The site on this target sets a mixed chemical problem: greasy and aromatic side chains (Phe28, Tyr29, Tyr31, Leu32, Phe36) share a helix with a run of positive charge (Lys34, Lys35, Lys38). Next to it lies a strand, with Lys16, Ile17 and Gln18, whose backbone can pair with a binder loop, and Asp13 adds a negative charge nearby. A binder has to cover the greasy part, live with the lysines, and avoid burying charge that has no partner.

The target is an Alba-like domain protein from Naegleria, possibly one domain of a longer protein; Alba proteins are known for binding DNA and RNA. The binder is a nanobody, numbered here sequentially along the chain rather than in an antibody scheme. Structures and binding effects are all computed; nothing here has been measured.

Target sequence: MSTSSNVPQGKQDDNKIQVSATKQSLSFYVYLSKKFLKNNEEIELSGLGSAINTVVSCAEILKNQKLATISKIQTSTVPVSSKNEQSFQKAKIQIYLKKTAGFDAIIQKQEEEQEERKKQKEQK

Starting nanobody: QVQLVESGGGLVQAGGSLRLSCAASGRTFSRYDMGWFRQAPGKEREIVGAIDKSGSFTYYADSVRGRVTISRDYAQNTVYLQMNSLKPEDTAVYYCAAWDFVRAPYGSGLGPYYYWGQGTQVTVSS

Co-folded model of the target and the binder:
């Protein structure tokens, strides 16, 4: 007898994005945030060290586009791996973003604007 | 693991068009978000466009918006980038990428893990 989980709350990992310190563009994380918000009422963006700037910038873009509101900000200092038993400490930020009631309408409007720009560039 | 092979690059005159293709191997093609990145000499690799695993959500960088279209074909395990109205500044090596999400090493949450193709050169002459 297997206990199948049909719980609607099985999306735990789909709502948390860790921004890396790599050279990925801010626009990529804005894209990811929009994608995660399509399926989640709230998402978490987190980052360490130099990634913190990208986390904050991404959250501000989503807020300014009225796609999300900031529900919580946490800061902390966390240890990172040490090759010589030394522990390095890095600053960490976590920003929680709640989807706005207008999210779907705004996303649809953004898609319509892209279609209008394509038609204008293709005008005969 | 997924392997990606790009094709369709080449030399084209400004104002012209190219269609890039990215063939993916493996049964897990439909589990990945996919996209195109480019890297011009002396510049960082930047996203050009992306399409999610379901095919219903697309993204385009502002520098190419309105000139490119990304699509995916699940029967052929292929992602396409149609580029129109090409400009000399579009000259770059174009990389296909697939990503899924893995646990972050230092906390909770997910980060993207990328699989990369070897790249295909696009050169746009004036």

Each round edits the parent, meaning the best design so far, and is judged by predicted binding against it. The starting nanobody is the first parent.

The first round makes two edits in CDR2, Asp52 to Phe and Phe57 to Trp, and the pair is predicted to be harmful. In the parent, Asp52 lies against the target's Lys35, while Phe57 covers Tyr31, Lys34, Lys35 and Lys38. With both changed, the model finds no dependable way to dock the binder. Losing a negative charge beside a lysine may contribute, but the pair cannot be separated. The parent stays.

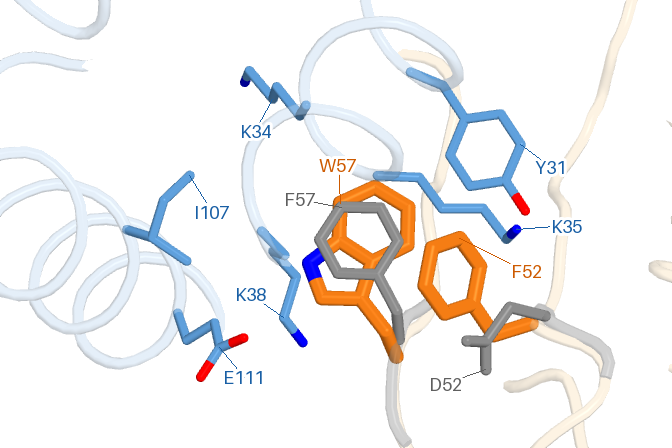
Asp52 to Phe and Phe57 to Trp, laid onto the parent's pose, near target residues Tyr31, Lys34, Lys35 and Lys38; old side chains are gray, new ones orange and the target's residues blue. In every panel, a dashed line is a polar contact in that particular model; a bond that most other predictions lack is treated as absent in the text.

The next round takes Asp100, in CDR3, to Phe. This edit is predicted to be strongly helpful, and it becomes part of the new parent. Neither the old aspartate nor the new phenylalanine holds a steady contact with the target. Elsewhere, the backbone of the binder's Arg45 gains a hydrogen bond to the target's Ser25, and the binder's Glu44 leaves Lys23. These small shifts do not explain so large a gain, and its cause stays open.

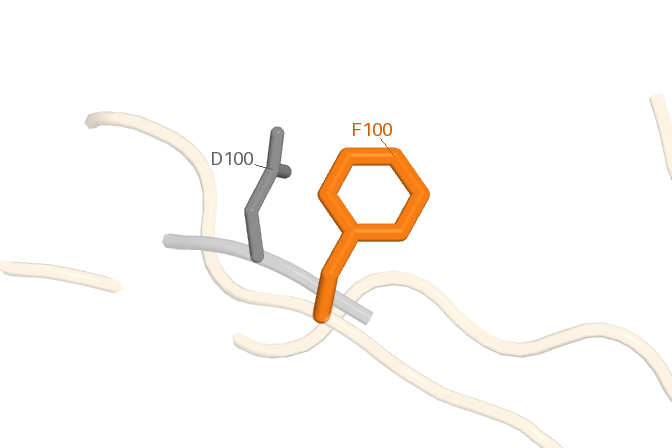
Asp100 to Phe, with no target residue close enough to be drawn.

Trp99 to Asp, one position earlier in CDR3, is predicted to be strongly harmful. The tryptophan rests on the target's Phe28 and Tyr31, an aromatic patch. With aspartate there, the docked arrangement is no longer predicted with confidence. A likely reason is that a small, charged side chain cannot replace a broad aromatic one against greasy neighbors. The parent keeps Trp99.

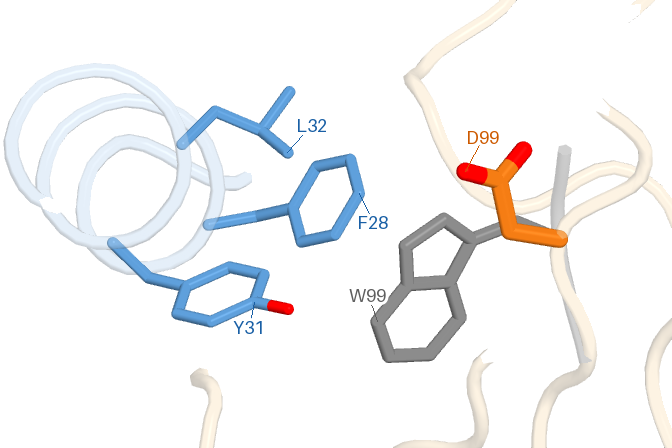
Trp99 to Asp, laid onto the parent's pose, with target residues Phe28, Tyr31 and Leu32.

Phe101 to Ile is again a CDR3 edit, and it is predicted to be harmful. Phe101 sits against the target's Leu32 and Phe36; isoleucine keeps Leu32 but loses Phe36. The binder's Arg65, in the framework, also lets go of Gln114. Isoleucine is still greasy, so the loss probably reflects its smaller size and missing ring. The edit is dropped.

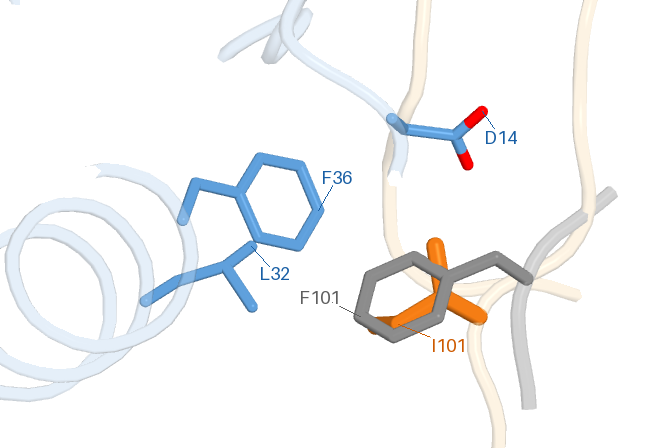
Phe101 to Ile, with target residues Asp14, Leu32 and Phe36.

Asp33 to Trp in CDR1 comes together with Asp52 to Pro in CDR2, and the combination is predicted to be strongly harmful. Asp33 forms a salt bridge with the target's Lys35, and Asp52 only grazes the same lysine. Neither replacement carries a charge, and the model loses its grip on a pose. Removing negative charge near Lys35 is a plausible cause, though the share of each edit is unknown. The parent is unchanged.

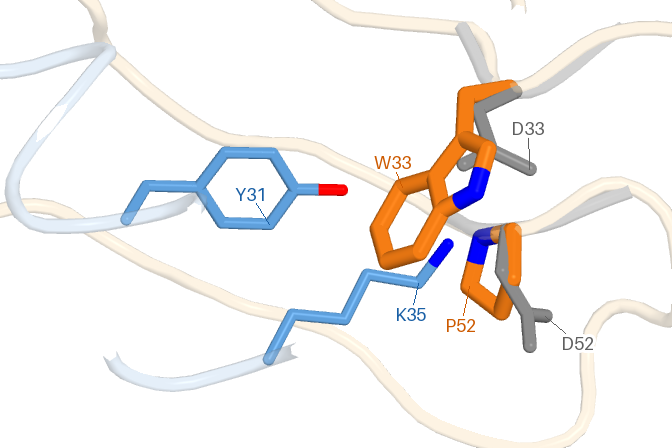
Asp33 to Trp and Asp52 to Pro, laid onto the parent's pose, with target residues Tyr31 and Lys35.

With Tyr106 to Leu, the work returns to CDR3. The edit is predicted to be helpful and is carried forward, so the parent now holds Phe100 and Leu106. The residue's backbone hydrogen bond to the target's Gln18 survives the change, as it does not depend on the side chain. What is new is packing on the target's Leu48, and this added greasy contact may account for the gain.

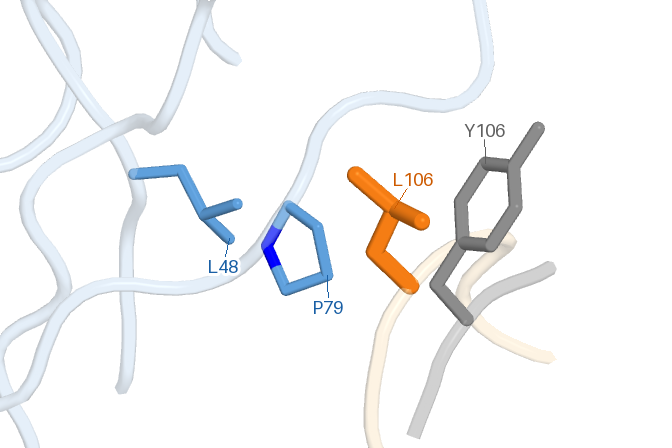
Tyr106 to Leu, with target residues Leu48 and Pro79.

Tyr59 to Asn, in CDR2, is predicted to be strongly harmful. The tyrosine lies across the target's Tyr31 and Lys34. Once it becomes asparagine, no trustworthy placement of the binder remains. Asparagine is small and polar and has no ring, so it probably offers too little to Tyr31. Tyr59 stays in the parent.

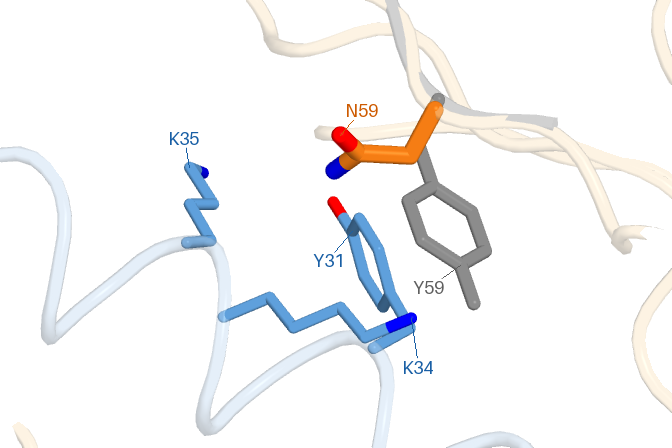
Tyr59 to Asn, laid onto the parent's pose, with target residues Tyr31, Lys34 and Lys35.

The same position is tried with a much gentler edit, Tyr59 to Phe, which removes only the hydroxyl. Even so, it is predicted to be strongly harmful. The phenylalanine still packs on the target's Tyr31 and now on Ser27, but it gives up Lys34. Around it, the binder's Ile47 swaps its backbone hydrogen bond to Ser27 and its packing on Tyr31 for contact with Phe28. Phe57 gains Lys34, while Arg65 leaves Gln110 and ends up near the like-charged Arg117. The ring alone seems not to be enough, and the polar hydroxyl probably matters, although the parent shows no hydrogen bond from it to the target. The parent stands.

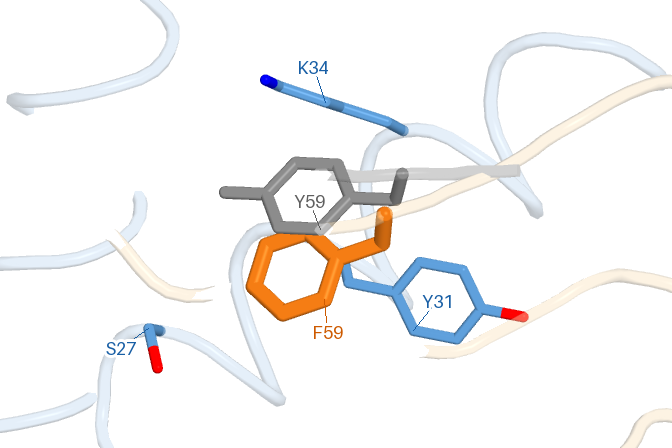
Tyr59 to Phe, with target residues Ser27, Tyr31 and Lys34.

Leu110 to Asn, in CDR3, is predicted to be harmful. Leu110 packs on the target's Asp13, and its backbone pairs with the backbones of Lys16 and Gln18 on the strand. Asparagine leaves only glancing contact with Gln12, Lys16 and Gln18, and the binder's Tyr59 loses Lys34. A polar side chain may suit this packed spot poorly, and the backbone pairing goes with it. Leu110 is retained.

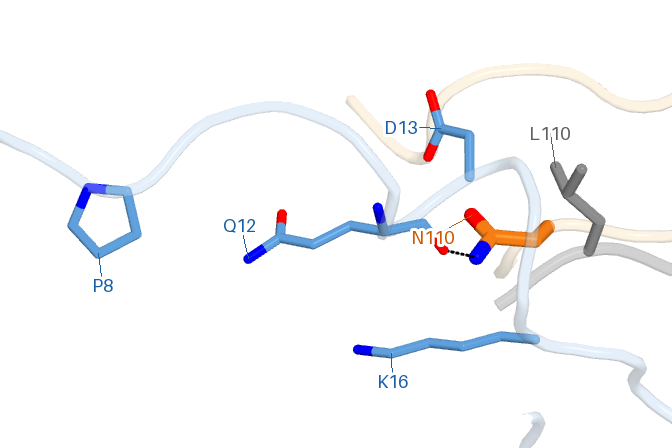
Leu110 to Asn, with target residues Pro8, Gln12, Asp13 and Lys16.

Arg103 to Phe, also in CDR3, is predicted to be strongly harmful. In the parent, Arg103 makes a salt bridge with the target's Asp13. Phenylalanine has no charge to offer in return, and the predicted docking becomes unreliable. The lost charge pairing is the simplest explanation. The edit is not kept.

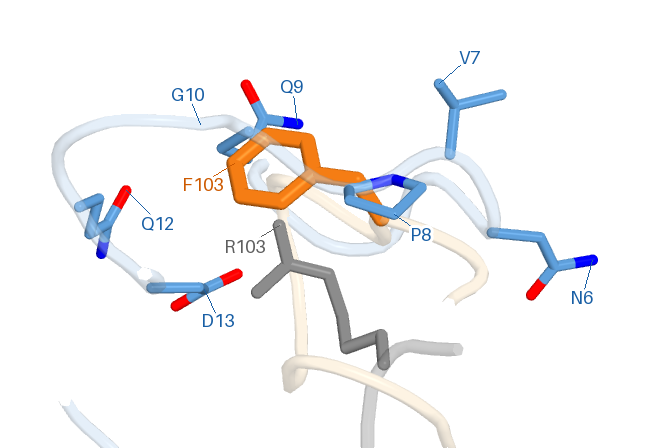
Arg103 to Phe, laid onto the parent's pose, with target residues Asn6, Val7, Pro8, Gln9, Gly10, Gln12 and Asp13.

Two CDR3 glycines change at once, Gly107 to Lys and Gly109 to Glu, and together they are predicted to be strongly harmful. Gly107 has no steady target contact, and Gly109 only brushes Asp13 and Lys16. After the edits, the model cannot settle on a binding arrangement. Glycine has no side chain, so the added bulk and charge may be hard to fit in this part of the loop. Which edit does the damage is not known, and the parent keeps both glycines.

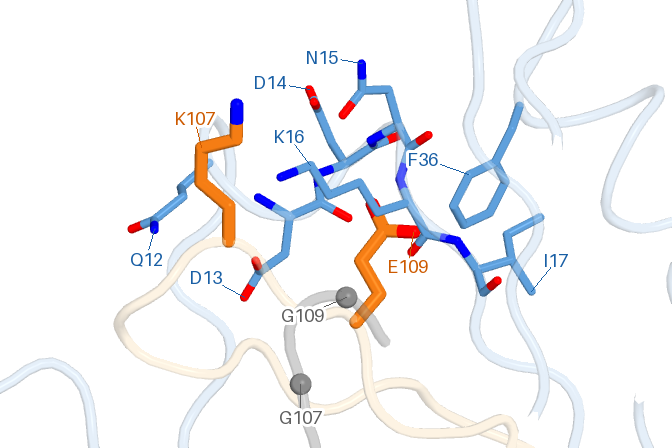
Gly107 to Lys and Gly109 to Glu, laid onto the parent's pose, with target residues Gln12, Asp13, Asp14, Asn15, Lys16, Ile17 and Phe36.

Asp52 to Asn in CDR2 is paired with Arg103 to Gly in CDR3. This pair, too, is predicted to be strongly harmful. Asp52 has only a faint contact with the target's Lys35, whereas Arg103 holds the salt bridge to Asp13. Both edits remove charge, and confidence in the pose goes with them. Loss of the bridge to Asp13 may weigh heavily, but this round does not isolate it. The parent remains as it was.

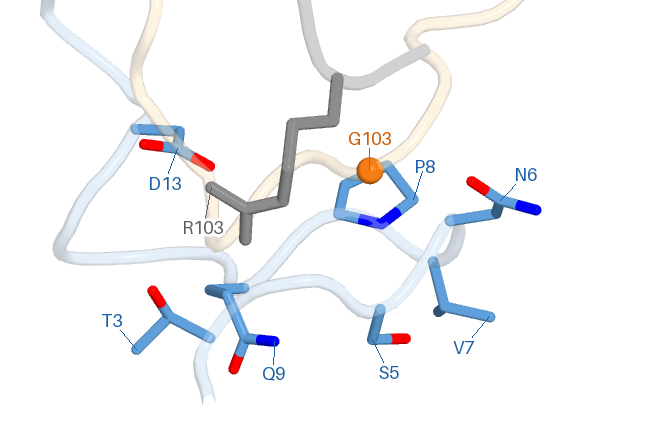
Arg103 to Gly, laid onto the parent's pose, with target residues Thr3, Ser5, Asn6, Val7, Pro8, Gln9 and Asp13.

Asp33 to Asn in CDR1 joins Arg103 to Phe in CDR3, a combination predicted to be strongly harmful. The parent's salt bridges from Asp33 to the target's Lys35 and from Arg103 to Asp13 both lose their charged partner on the binder, and no firm pose is left. Since Arg103 to Phe is already predicted to be strongly harmful alone, this round says little about Asp33. Neither edit is carried on.

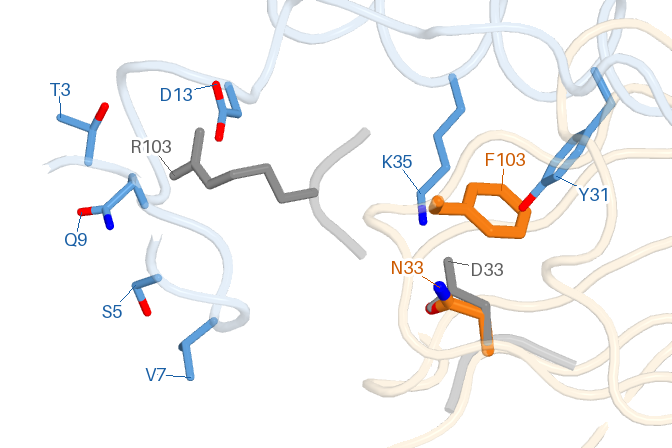
Asp33 to Asn and Arg103 to Phe, laid onto the parent's pose, with target residues Thr3, Ser5, Val7, Gln9, Asp13, Tyr31 and Lys35.

Gly111 to Glu, in CDR3, is predicted to be harmful. The residue grazes the target's Gln18 both before and after, yet the whole binder shifts on the site. The binder's Ile47 gains packing on Phe28 but loses its backbone hydrogen bond to Ser27, and Arg65 loses Gln110. A larger, charged side chain where there was none may force that adjustment. The parent keeps Gly111.

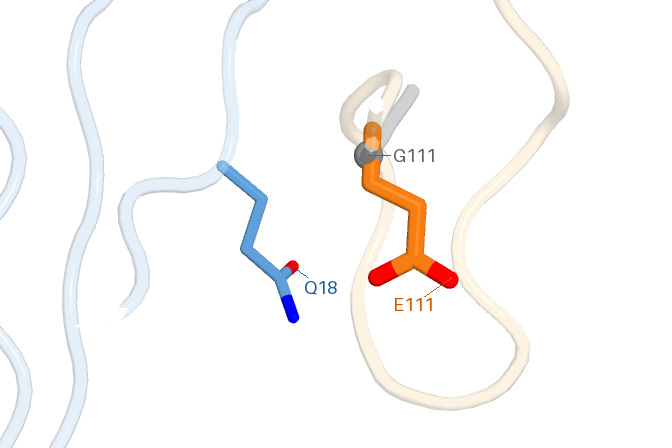
Gly111 to Glu, with target residue Gln18.

Arg103 to Ser is predicted to be strongly harmful. Serine is polar but small and uncharged, so it cannot replace the salt bridge to the target's Asp13, and the docking prediction again loses its certainty. Phenylalanine failed here as well, which suggests that neither grease nor simple polarity makes up for the missing positive charge. Arg103 stays.

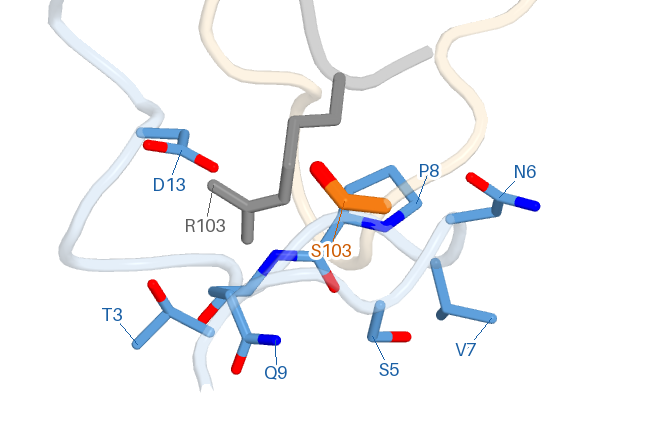
Arg103 to Ser, laid onto the parent's pose, with target residues Thr3, Ser5, Asn6, Val7, Pro8, Gln9 and Asp13.

Leu106 to Tyr, which restores the starting residue, is combined with Tyr114 to Leu, also in CDR3. The pair is predicted to be helpful and gives a new parent, with Phe100, Tyr106 and Leu114. Residue 106 keeps both its backbone hydrogen bond to the target's Gln18 and its packing on Leu48. Tyr114 had a hydrogen bond to Gln24 and packed on Phe28; Leu114 packs on both. The binder's Pro112 gains Leu32, while Tyr59 loses Lys34. Extra greasy contact may help, but the credit cannot be divided between the edits.

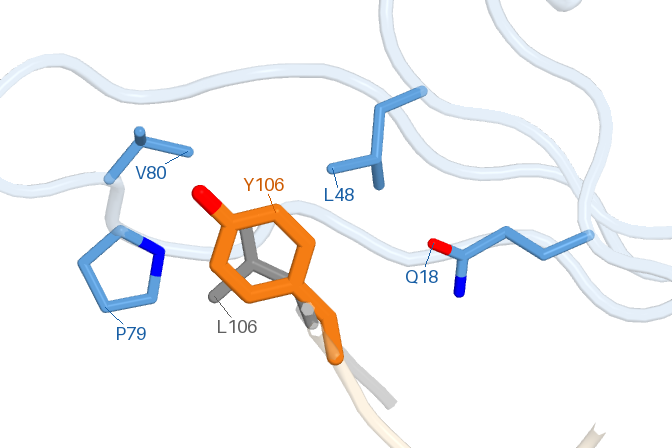
Leu106 to Tyr, with target residues Gln18, Leu48, Pro79 and Val80.

Phe57 to Asp and Tyr59 to Ile, both in CDR2, are predicted to be harmful as a pair. Asp57 trades packing on the target's Lys35 and Lys38 for salt bridges to both, and Ile59 packs on Tyr31 and Lys35. Arg65 gains a hydrogen bond to Gln110 but comes near the like-charged Lys34, and Leu114 loses Gln24. The new salt bridges evidently do not offset the rest in the prediction, perhaps because aromatic surface is lost at both positions. The parent is kept.

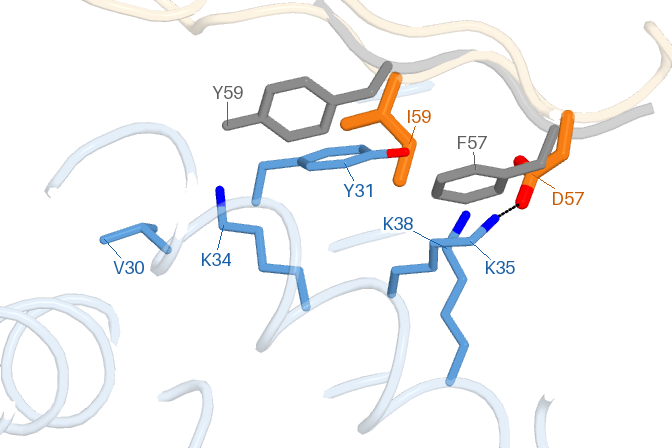
Phe57 to Asp and Tyr59 to Ile, with target residues Val30, Tyr31, Lys34, Lys35 and Lys38.

The overall best is therefore the parent with Phe100 and Leu114, which differs from the starting nanobody only at those positions. Its predicted binding is far better than the start's, and its pose is predicted with confidence.

Final nanobody: QVQLVESGGGLVQAGGSLRLSCAASGRTFSRYDMGWFRQAPGKEREIVGAIDKSGSFTYYADSVRGRVTISRDYAQNTVYLQMNSLKPEDTAVYYCAAWFFVRAPYGSGLGPYLYWGQGTQVTVSS

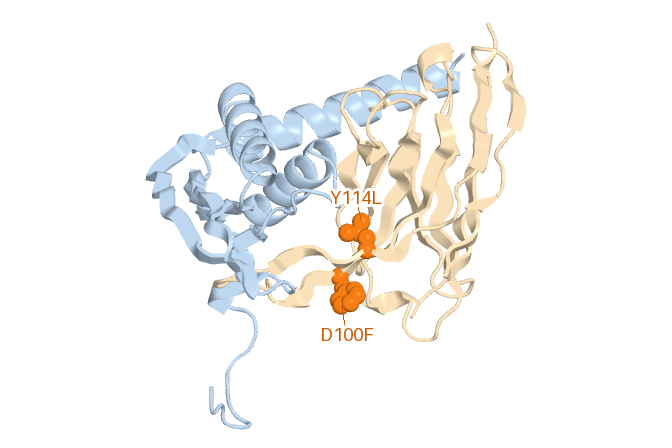
The whole final complex, with the target pale blue, the binder pale orange, and the side chains that differ from the start shown as orange spheres.

The predictions favor a binder that meets this target's aromatic patch with aromatic and greasy side chains. Trp99 belongs on Phe28 and Tyr31, and aspartate there is to be avoided. Phe101 covers Leu32 and Phe36 better than the smaller isoleucine. Position 59 favors a full tyrosine against Tyr31, since losing just the hydroxyl is predicted to be costly. At position 110, leucine is favored over asparagine, with the loop backbone paired to Lys16 and Gln18.

Charge is favored where it has a partner. Arg103 should stay positive: both uncharged replacements tried alone are predicted to be strongly harmful. One doubt remains, because its bridge to Asp13 appears in the parent where it was tested but not among the final design's predicted contacts. Asp33 pairs with Lys35 in the final design and is worth keeping, though it was never tested alone. The same caution applies to Asp52 and to Phe57, whose ring lies on Lys35 and Lys38.

Phe100 is the clearest single gain, without a contact to explain it. Position 106 accepts leucine or tyrosine, each able to pack on Leu48, and Leu114 is supported only in combination with Tyr106. In the CDR3 glycines, bulky charged side chains are best avoided: glutamate at 111 is predicted to be harmful by itself, while the case at 107 and 109 rests on a joint edit.